Nanobody design against the DprA winged helix domain

The target is the DprA winged helix domain-containing protein from Caulobacteraceae.

Target sequence: MEDVLRALESFGGFREPERPFAPSPVPDTEIDAVRERVAALLSPTPVSRDELVRAAGAPASVVFAALVELTLAGRAELLPGGLVAGL

Starting nanobody, numbered sequentially rather than by an antibody scheme: QVQLQESGGGLVQAGGSLRLSCTYSGQDSRLQAMGWFRQAPGKERETVATIFTSSGSTQYADAVKGRFTISRDNAKDTVYLEMNSLKPEDTAVYYCASVDMDRYGNLHLNWGQGTQVTVSS

A model of the two together, with the target as the first chain:
Amino acid sequence: MEDVLRALESFGGFREPERPFAPSPVPDTEIDAVRERVAALLSPTPVSRDELVRAAGAPASVVFAALVELTLAGRAELLPGGLVAGL
Amino acid sequence: QVQLQESGGGLVQAGGSLRLSCTYSGQDSRLQAMGWFRQAPGKERETVATIFTSSGSTQYADAVKGRFTISRDNAKDTVYLEMNSLKPEDTAVYYCASVDMDRYGNLHLNWGQGTQVTVSS
């Protein structure tokens, strides 16, 4: 998820803007590990995105990518107010 | 705000093919990923295929690997699901979904209205 940052800066405009990921130096196995750590932190009790980042001990961008993956896999539920629960 | 428009469903014989499409539109949001989900009668909704917008990375459910292909046309904000070698077990309502990040960094999951796919034996 990091490589988008570099693309935005090089363009100077707004196509696919926002801190997009450049190719992350983080290996796929580390990303998979962060995803499973985030999944383990989820419960039916909602938790904020920021709390997940702190508890997972990983860069925010990696945690957000993990949340997107878990959400699309049906393993996480996105709730109002930026909260997340486990499914 | 965010709108997803599906098309392409229908009735097809086993072994046949269909192509679903989904057009995304959203203001003040940054699209992170799109995907196709399905729900058969009496079953829970399940993930079929997903695509991440920045990397183009794709993921598929085991039941559809090698038969379905998800792809994206970045210029049109449109995602496609090409479904080949269809089986009666693929019969379901297919939903397009997106995950977007708002300006505060919060993630949101959005759903389309669904399109019926029926595979006759």

All structures and binding outcomes here are computational estimates, and none has been measured.

Step 1. What do p.Val99Ile, p.Tyr104Leu, p.Asn106Asp and p.Leu109Met do together in the binder's CDR3? Result: Predicted affinity is higher, and this becomes the parent sequence. The pose shifts, and the longer Ile99 adds target Thr71 and Leu78 to valine's contacts with Val68 and Leu72. Leu104 keeps the backbone hydrogen bond to target Arg49, and Asp106 settles against target Gly82. Met109 loosens on target Thr71, and binder Gln32 leaves target Val68. Fuller hydrophobic packing may help, but no single mutation can be credited.

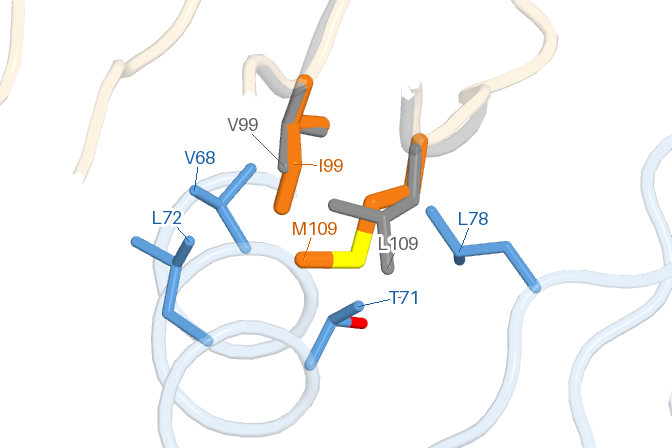
Mutations p.Val99Ile and p.Leu109Met, old binder overlaid on the new pose, with old side chains gray, new ones orange, and target Val68, Thr71, Leu72 and Leu78 blue. Only one of the repeated predictions is pictured each time, with dashes for its possible hydrogen bonds; the description keeps to bonds found in a majority of the models.

Step 2. How does p.Phe52Met fare in CDR2? Result: It scores above the parent sequence and is kept. Methionine retains the ring's contacts with target Val68 and Glu69, trading Leu72 for Ala65. A flexible chain may follow this helix surface better than a rigid ring.

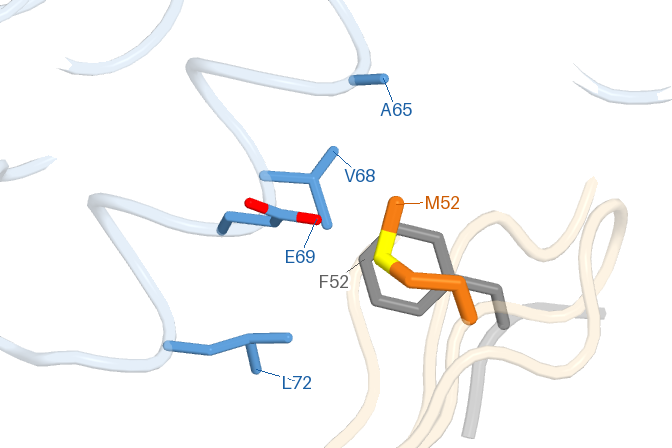
Mutation p.Phe52Met beside target Ala65, Val68, Glu69 and Leu72.

Step 3. What happens with p.Thr50Trp in CDR2 plus p.Ile99Phe, p.Gly105Lys and p.Leu107Val in CDR3? Result: The set is strongly disfavored by the calculation and is dropped. No reliable pose emerges. In the parent sequence, Thr50, Ile99 and Leu107 together cover target Val68, Thr71, Leu72 and Leu78, while Gly105's backbone bonds to target Arg49. Crowding by the rings, or a lysine near that arginine, could be responsible.

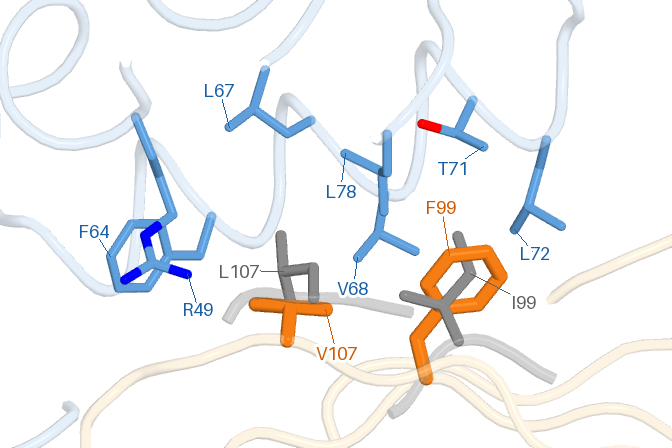
Mutations p.Ile99Phe and p.Leu107Val with target Arg49, Val68, Thr71, Leu72 and Leu78.

Step 4. Does the CDR3 reversion p.Met109Leu matter? Result: Predicted affinity is lower, so methionine stays. Either side chain only grazes target Thr71, Leu72 and Leu78, which explains little. Binder Asp106 loses its packing on target Gly82, hinting at an indirect effect through the loop.

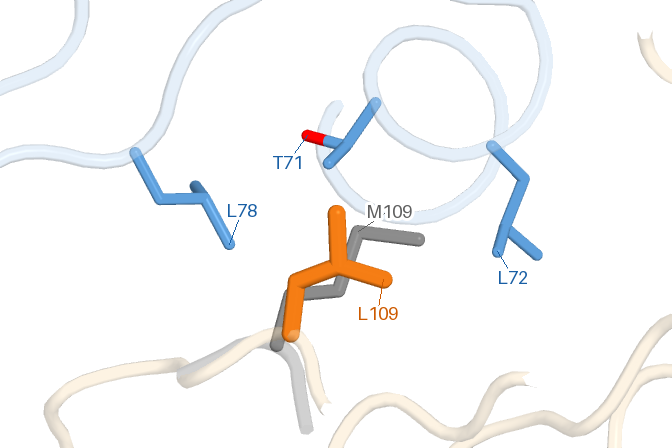
Mutation p.Met109Leu near target Thr71, Leu72 and Leu78.

Step 5. What does p.Ile99Trp do on its own? Result: It is far inferior by the score, and isoleucine remains. The complex cannot be modelled with confidence. Isoleucine nestles among target Val68, Thr71, Leu72 and Leu78, where a double ring probably lacks room.

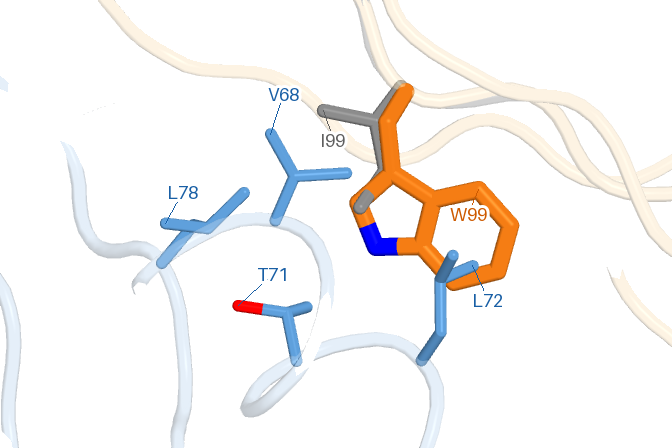
Mutation p.Ile99Trp overlaid on the parent pose, with target Val68, Thr71, Leu72 and Leu78.

Step 6. And a single ring there, p.Ile99Tyr? Result: This scores far below the parent sequence and is discarded. Again the pose is uncertain. Tyrosine puts a flat ring and a hydroxyl where isoleucine meets target Val68, Leu72 and Leu78. Both aromatic results suggest that shape matters here as well as hydrophobicity.

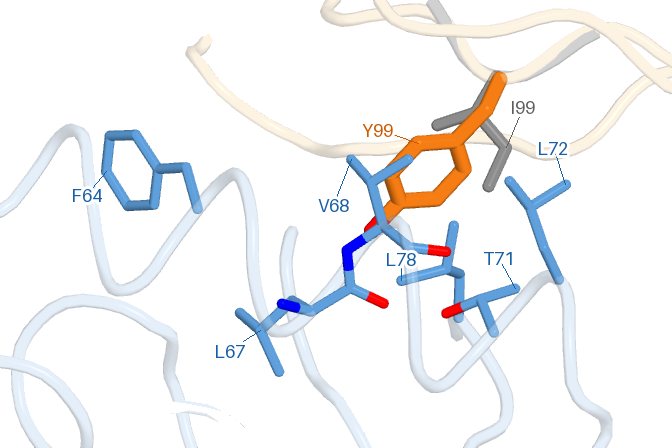
Mutation p.Ile99Tyr overlaid on the parent pose, with target Phe64, Val68, Thr71, Leu72 and Leu78.

Step 7. How do p.Leu104Phe and p.Asp106Glu affect CDR3? Result: The calculation disfavors the pair, and the parent sequence stands. In the current parent model, Leu104 brushes target Arg49, while Asp106 forms a salt bridge with it and rests on target Gly82. After a pose shift, Phe104 has no stable contact and Glu106 only skims Arg49, Gly81 and Gly82. Conserving charge does not conserve the bridge, though either mutation could be the cause.

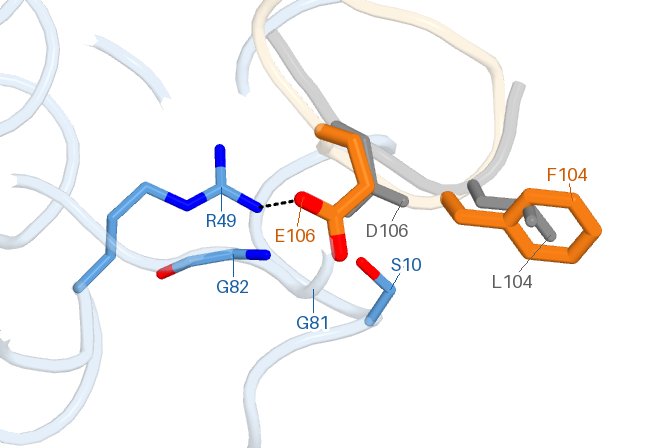
Mutations p.Asp106Glu and p.Leu104Phe, old binder overlaid on the new pose, near target Arg49, Gly81 and Gly82.

Step 8. What comes of p.Ser57Tyr in CDR2? Result: It is inferior by the score, so serine is retained. Serine scarcely reaches target Asp28, whereas tyrosine lies against it. Covering a carboxylate without balancing its charge may cost more in displaced water than the contact returns.

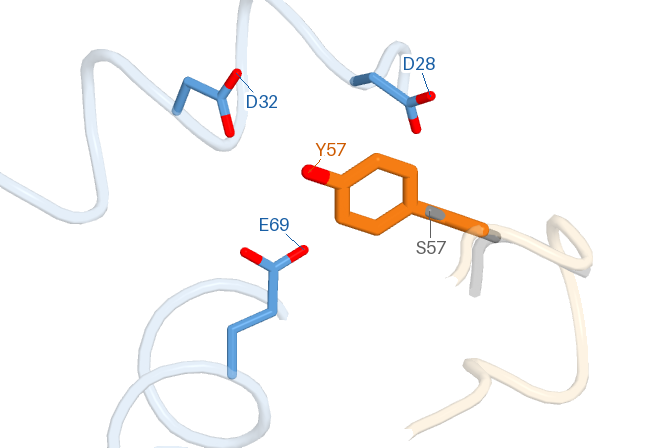
Mutation p.Ser57Tyr facing target Asp28, Asp32 and Glu69.

Step 9. What about p.Ala33Phe in CDR1 with p.Gly105Glu, p.Leu107Tyr and p.Met109Asp in CDR3? Result: Predicted affinity is much lower, and none is kept. There is no dependable pose to inspect. The mutations enlarge Ala33 near target Val68 and Leu72, replace the glycine bonded to target Arg49, and bring polar groups toward target Leu78 at binder positions 107 and 109. Their effects cannot be separated.

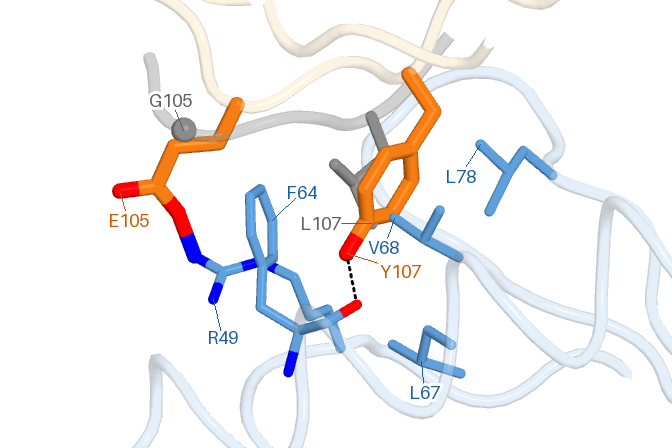
Mutations p.Leu107Tyr and p.Gly105Glu with target Arg49, Phe64, Val68 and Leu78.

Step 10. How does p.Leu107Arg behave alone? Result: The variant scores well below the parent sequence, and leucine stays. No convincing complex is predicted. Leucine sits against target Val68 and Leu78, nonpolar side chains that presumably offer a charged group no partner.

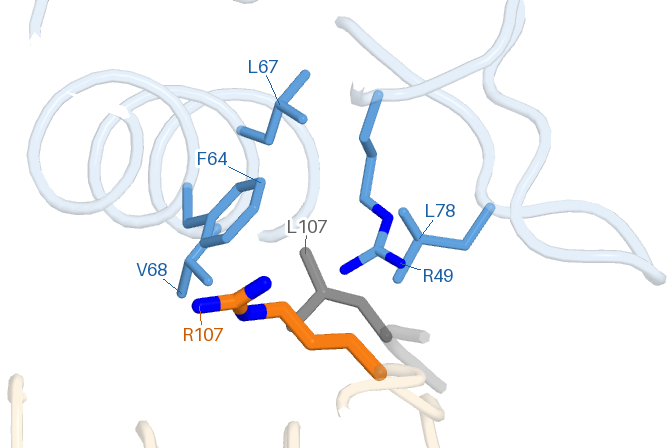
Mutation p.Leu107Arg overlaid on the parent pose, with target Arg49, Val68 and Leu78.

Step 11. What follows from p.Ser57Arg in CDR2 with p.Met101Trp in CDR3? Result: The pair is favored by the calculation and joins the parent sequence. Where serine hardly met target Asp28, Arg57 forms salt bridges with Asp28, Asp32 and Glu69 and leans on Ile31, although target Arg35 brings a like charge close. Trp101 keeps methionine's contact with target Phe64 and adds Arg49, while binder Asp106 slips off target Gly82. Charge pairing and broader packing may both contribute.

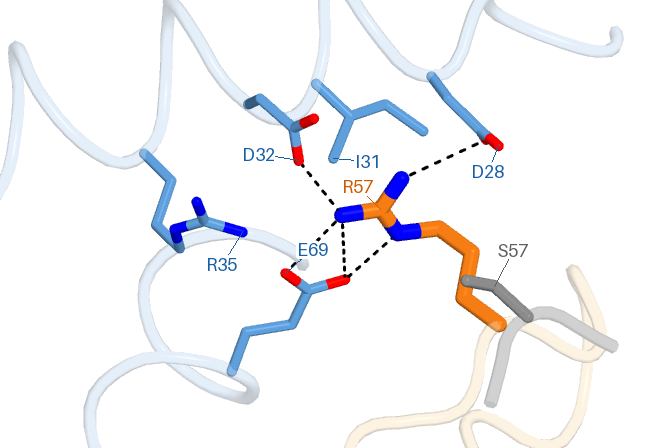
Mutation p.Ser57Arg among target Asp28, Ile31, Asp32, Arg35 and Glu69.

Step 12. What does removing a methyl group by p.Ala33Gly do in CDR1? Result: It is superior by the score and is carried forward. Both residues only brush target Val68 and Leu72, so the contact gains lie elsewhere. Binder Gln32 returns to Val68, and framework Thr47 packs against target Ala73 and hydrogen bonds to its backbone. Glycine may let the binder settle more closely.

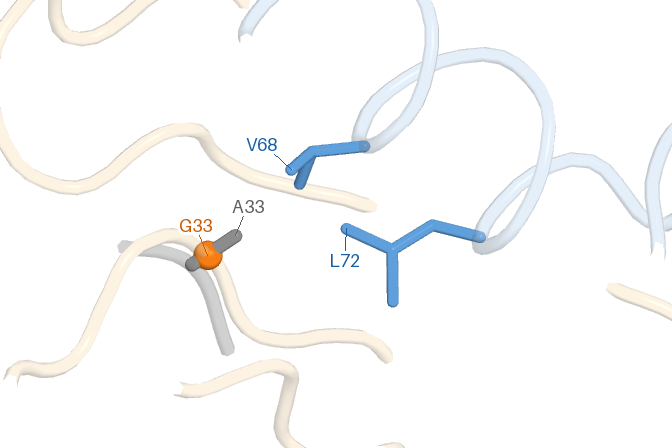
Mutation p.Ala33Gly near target Val68 and Leu72.

Step 13. How do p.Met34Thr and p.Gly35Pro in CDR1 combine with p.Ile99Lys and p.Leu107Val in CDR3? Result: Predicted affinity is far lower, leaving the parent sequence unchanged. The pose is unresolved. Binder Met34 and Gly35 have little contact with target Leu72, but proline could distort the nanobody's own backbone. Lysine introduces charge into Ile99's largely nonpolar site, and valine shortens the side chain that reaches target Leu78. Any of these could matter.

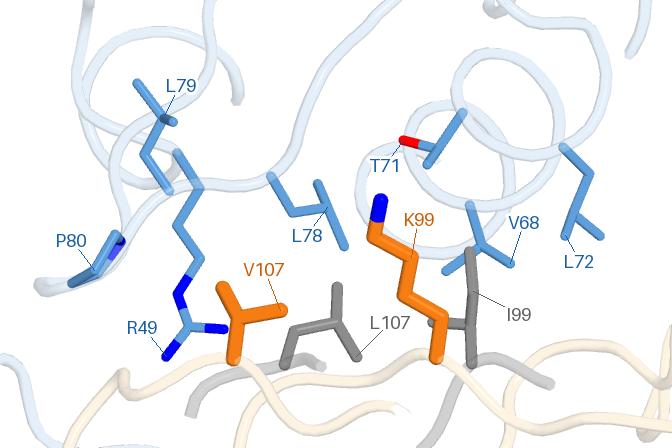
Mutations p.Ile99Lys and p.Leu107Val with target Val68, Thr71, Leu72 and Leu78.

Step 14. What is the effect of p.Gly33Asp in CDR1? Result: The calculation strongly disfavors it, so glycine stays. Aspartate grazes only target Val68, losing Leu72, and the pose moves. Binder Gln32 leaves target Val68, binder Met52 leaves target Ala65, and binder Gln59 loses its hydrogen bond to target Glu69's backbone, although binder Met109 gains packing on target Leu72. Since even alanine scores below glycine, this spot seems to have little room for bulk, let alone charge.

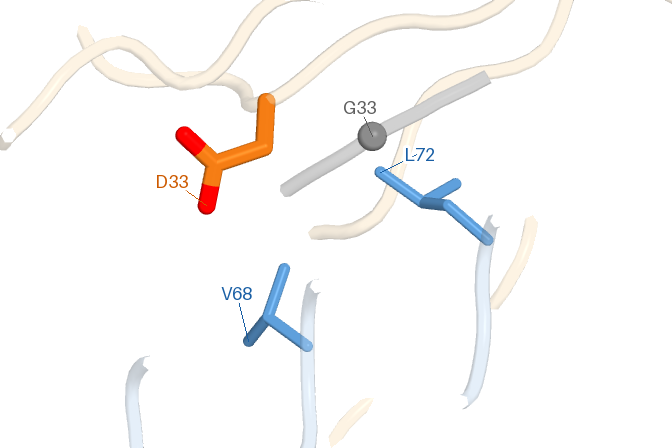
Mutation p.Gly33Asp near target Val68 and Leu72.

Step 15. What do p.Gln59Lys in CDR2 and p.Ile99Thr in CDR3 yield? Result: They are markedly inferior by the score and are set aside. Glutamine packs on target Glu69 and bonds to its backbone; lysine loses both interactions and approaches the positive target Arg35. The smaller, polar Thr99 retains only Val68 of isoleucine's target partners. In the shifted pose, binder Met109 gains target Thr71 and Leu72, apparently too little to offset repulsion, lost packing or both.

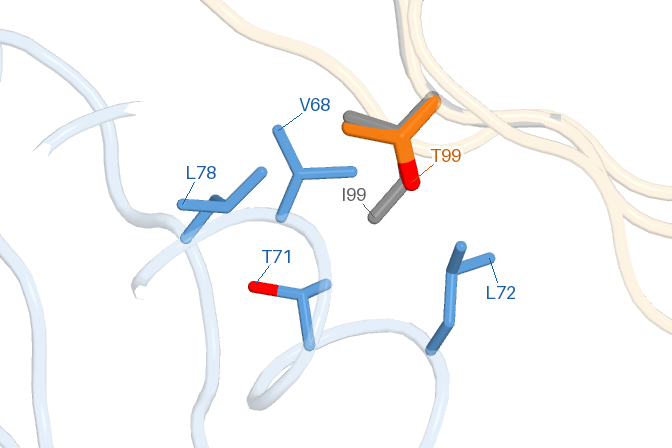
Mutation p.Ile99Thr, old binder overlaid on the new pose, with target Val68, Thr71, Leu72 and Leu78.

Step 16. What does p.Arg57Thr do in CDR2? Result: It scores far below the parent sequence, and arginine is kept. Threonine makes no lasting target contact, forfeiting the salt bridges to Asp28, Asp32 and Glu69 and the packing on Ile31. Binder Gln59 also loses its backbone bond to target Glu69. With Trp101 unchanged, this supports a contribution from arginine itself, probably through its reach and charge.

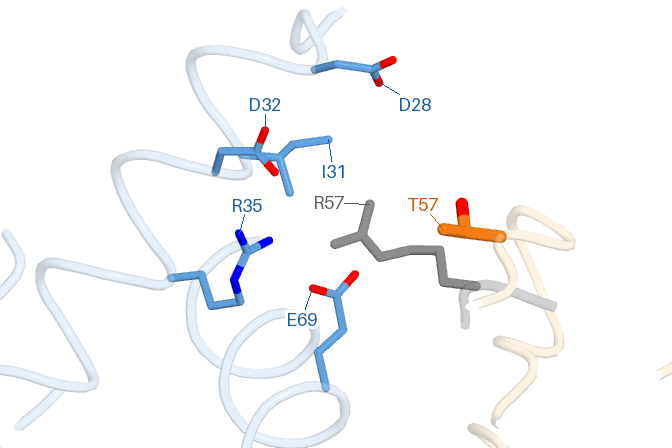
Mutation p.Arg57Thr facing target Asp28, Ile31, Asp32, Arg35 and Glu69.

The best design comes from step 12 and carries p.Ala33Gly, p.Phe52Met, p.Ser57Arg, p.Val99Ile, p.Met101Trp, p.Tyr104Leu, p.Asn106Asp and p.Leu109Met. It scores far above the starting nanobody, with a confidently predicted interface.

Final sequence: QVQLQESGGGLVQAGGSLRLSCTYSGQDSRLQGMGWFRQAPGKERETVATIMTSSGRTQYADAVKGRFTISRDNAKDTVYLEMNSLKPEDTAVYYCASIDWDRLGDLHMNWGQGTQVTVSS

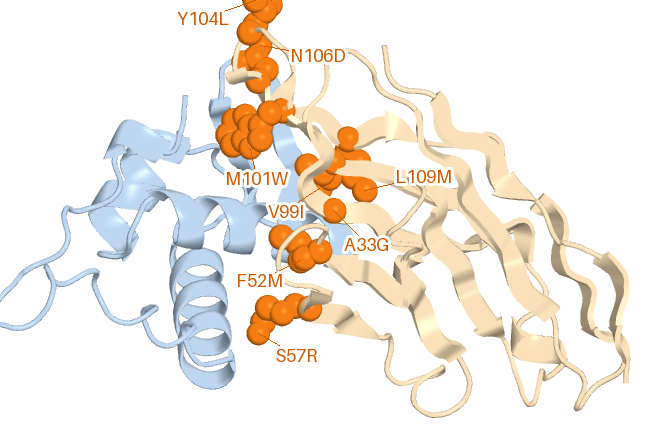
The whole final complex, target pale blue and binder pale orange, with side chains that differ from the start as orange spheres.

What does this target want from a binder? The predictions favor aliphatic side chains on the target's Val68, Thr71, Leu72 and Leu78 patch, supplied by binder Ile99 and Leu107. Flexible binder Met52 suits the adjoining helix surface, and glycine suits binder position 33. The target's acidic Asp28, Asp32 and Glu69 call for a long, positive side chain, binder Arg57.

Around these, binder Phe37 and Thr50 cover target Leu72, and binder Trp101 lies on target Phe64 and Arg49. Binder Thr47, Gln59 and Gly105 provide hydrogen bonds involving the backbone. These are features of the favored model whose individual worth is untested.

The predictions argue against aromatic rings at binder position 99, charged side chains such as Asp33 or Arg107 facing the nonpolar patch, and the neutral serine, threonine or tyrosine at position 57.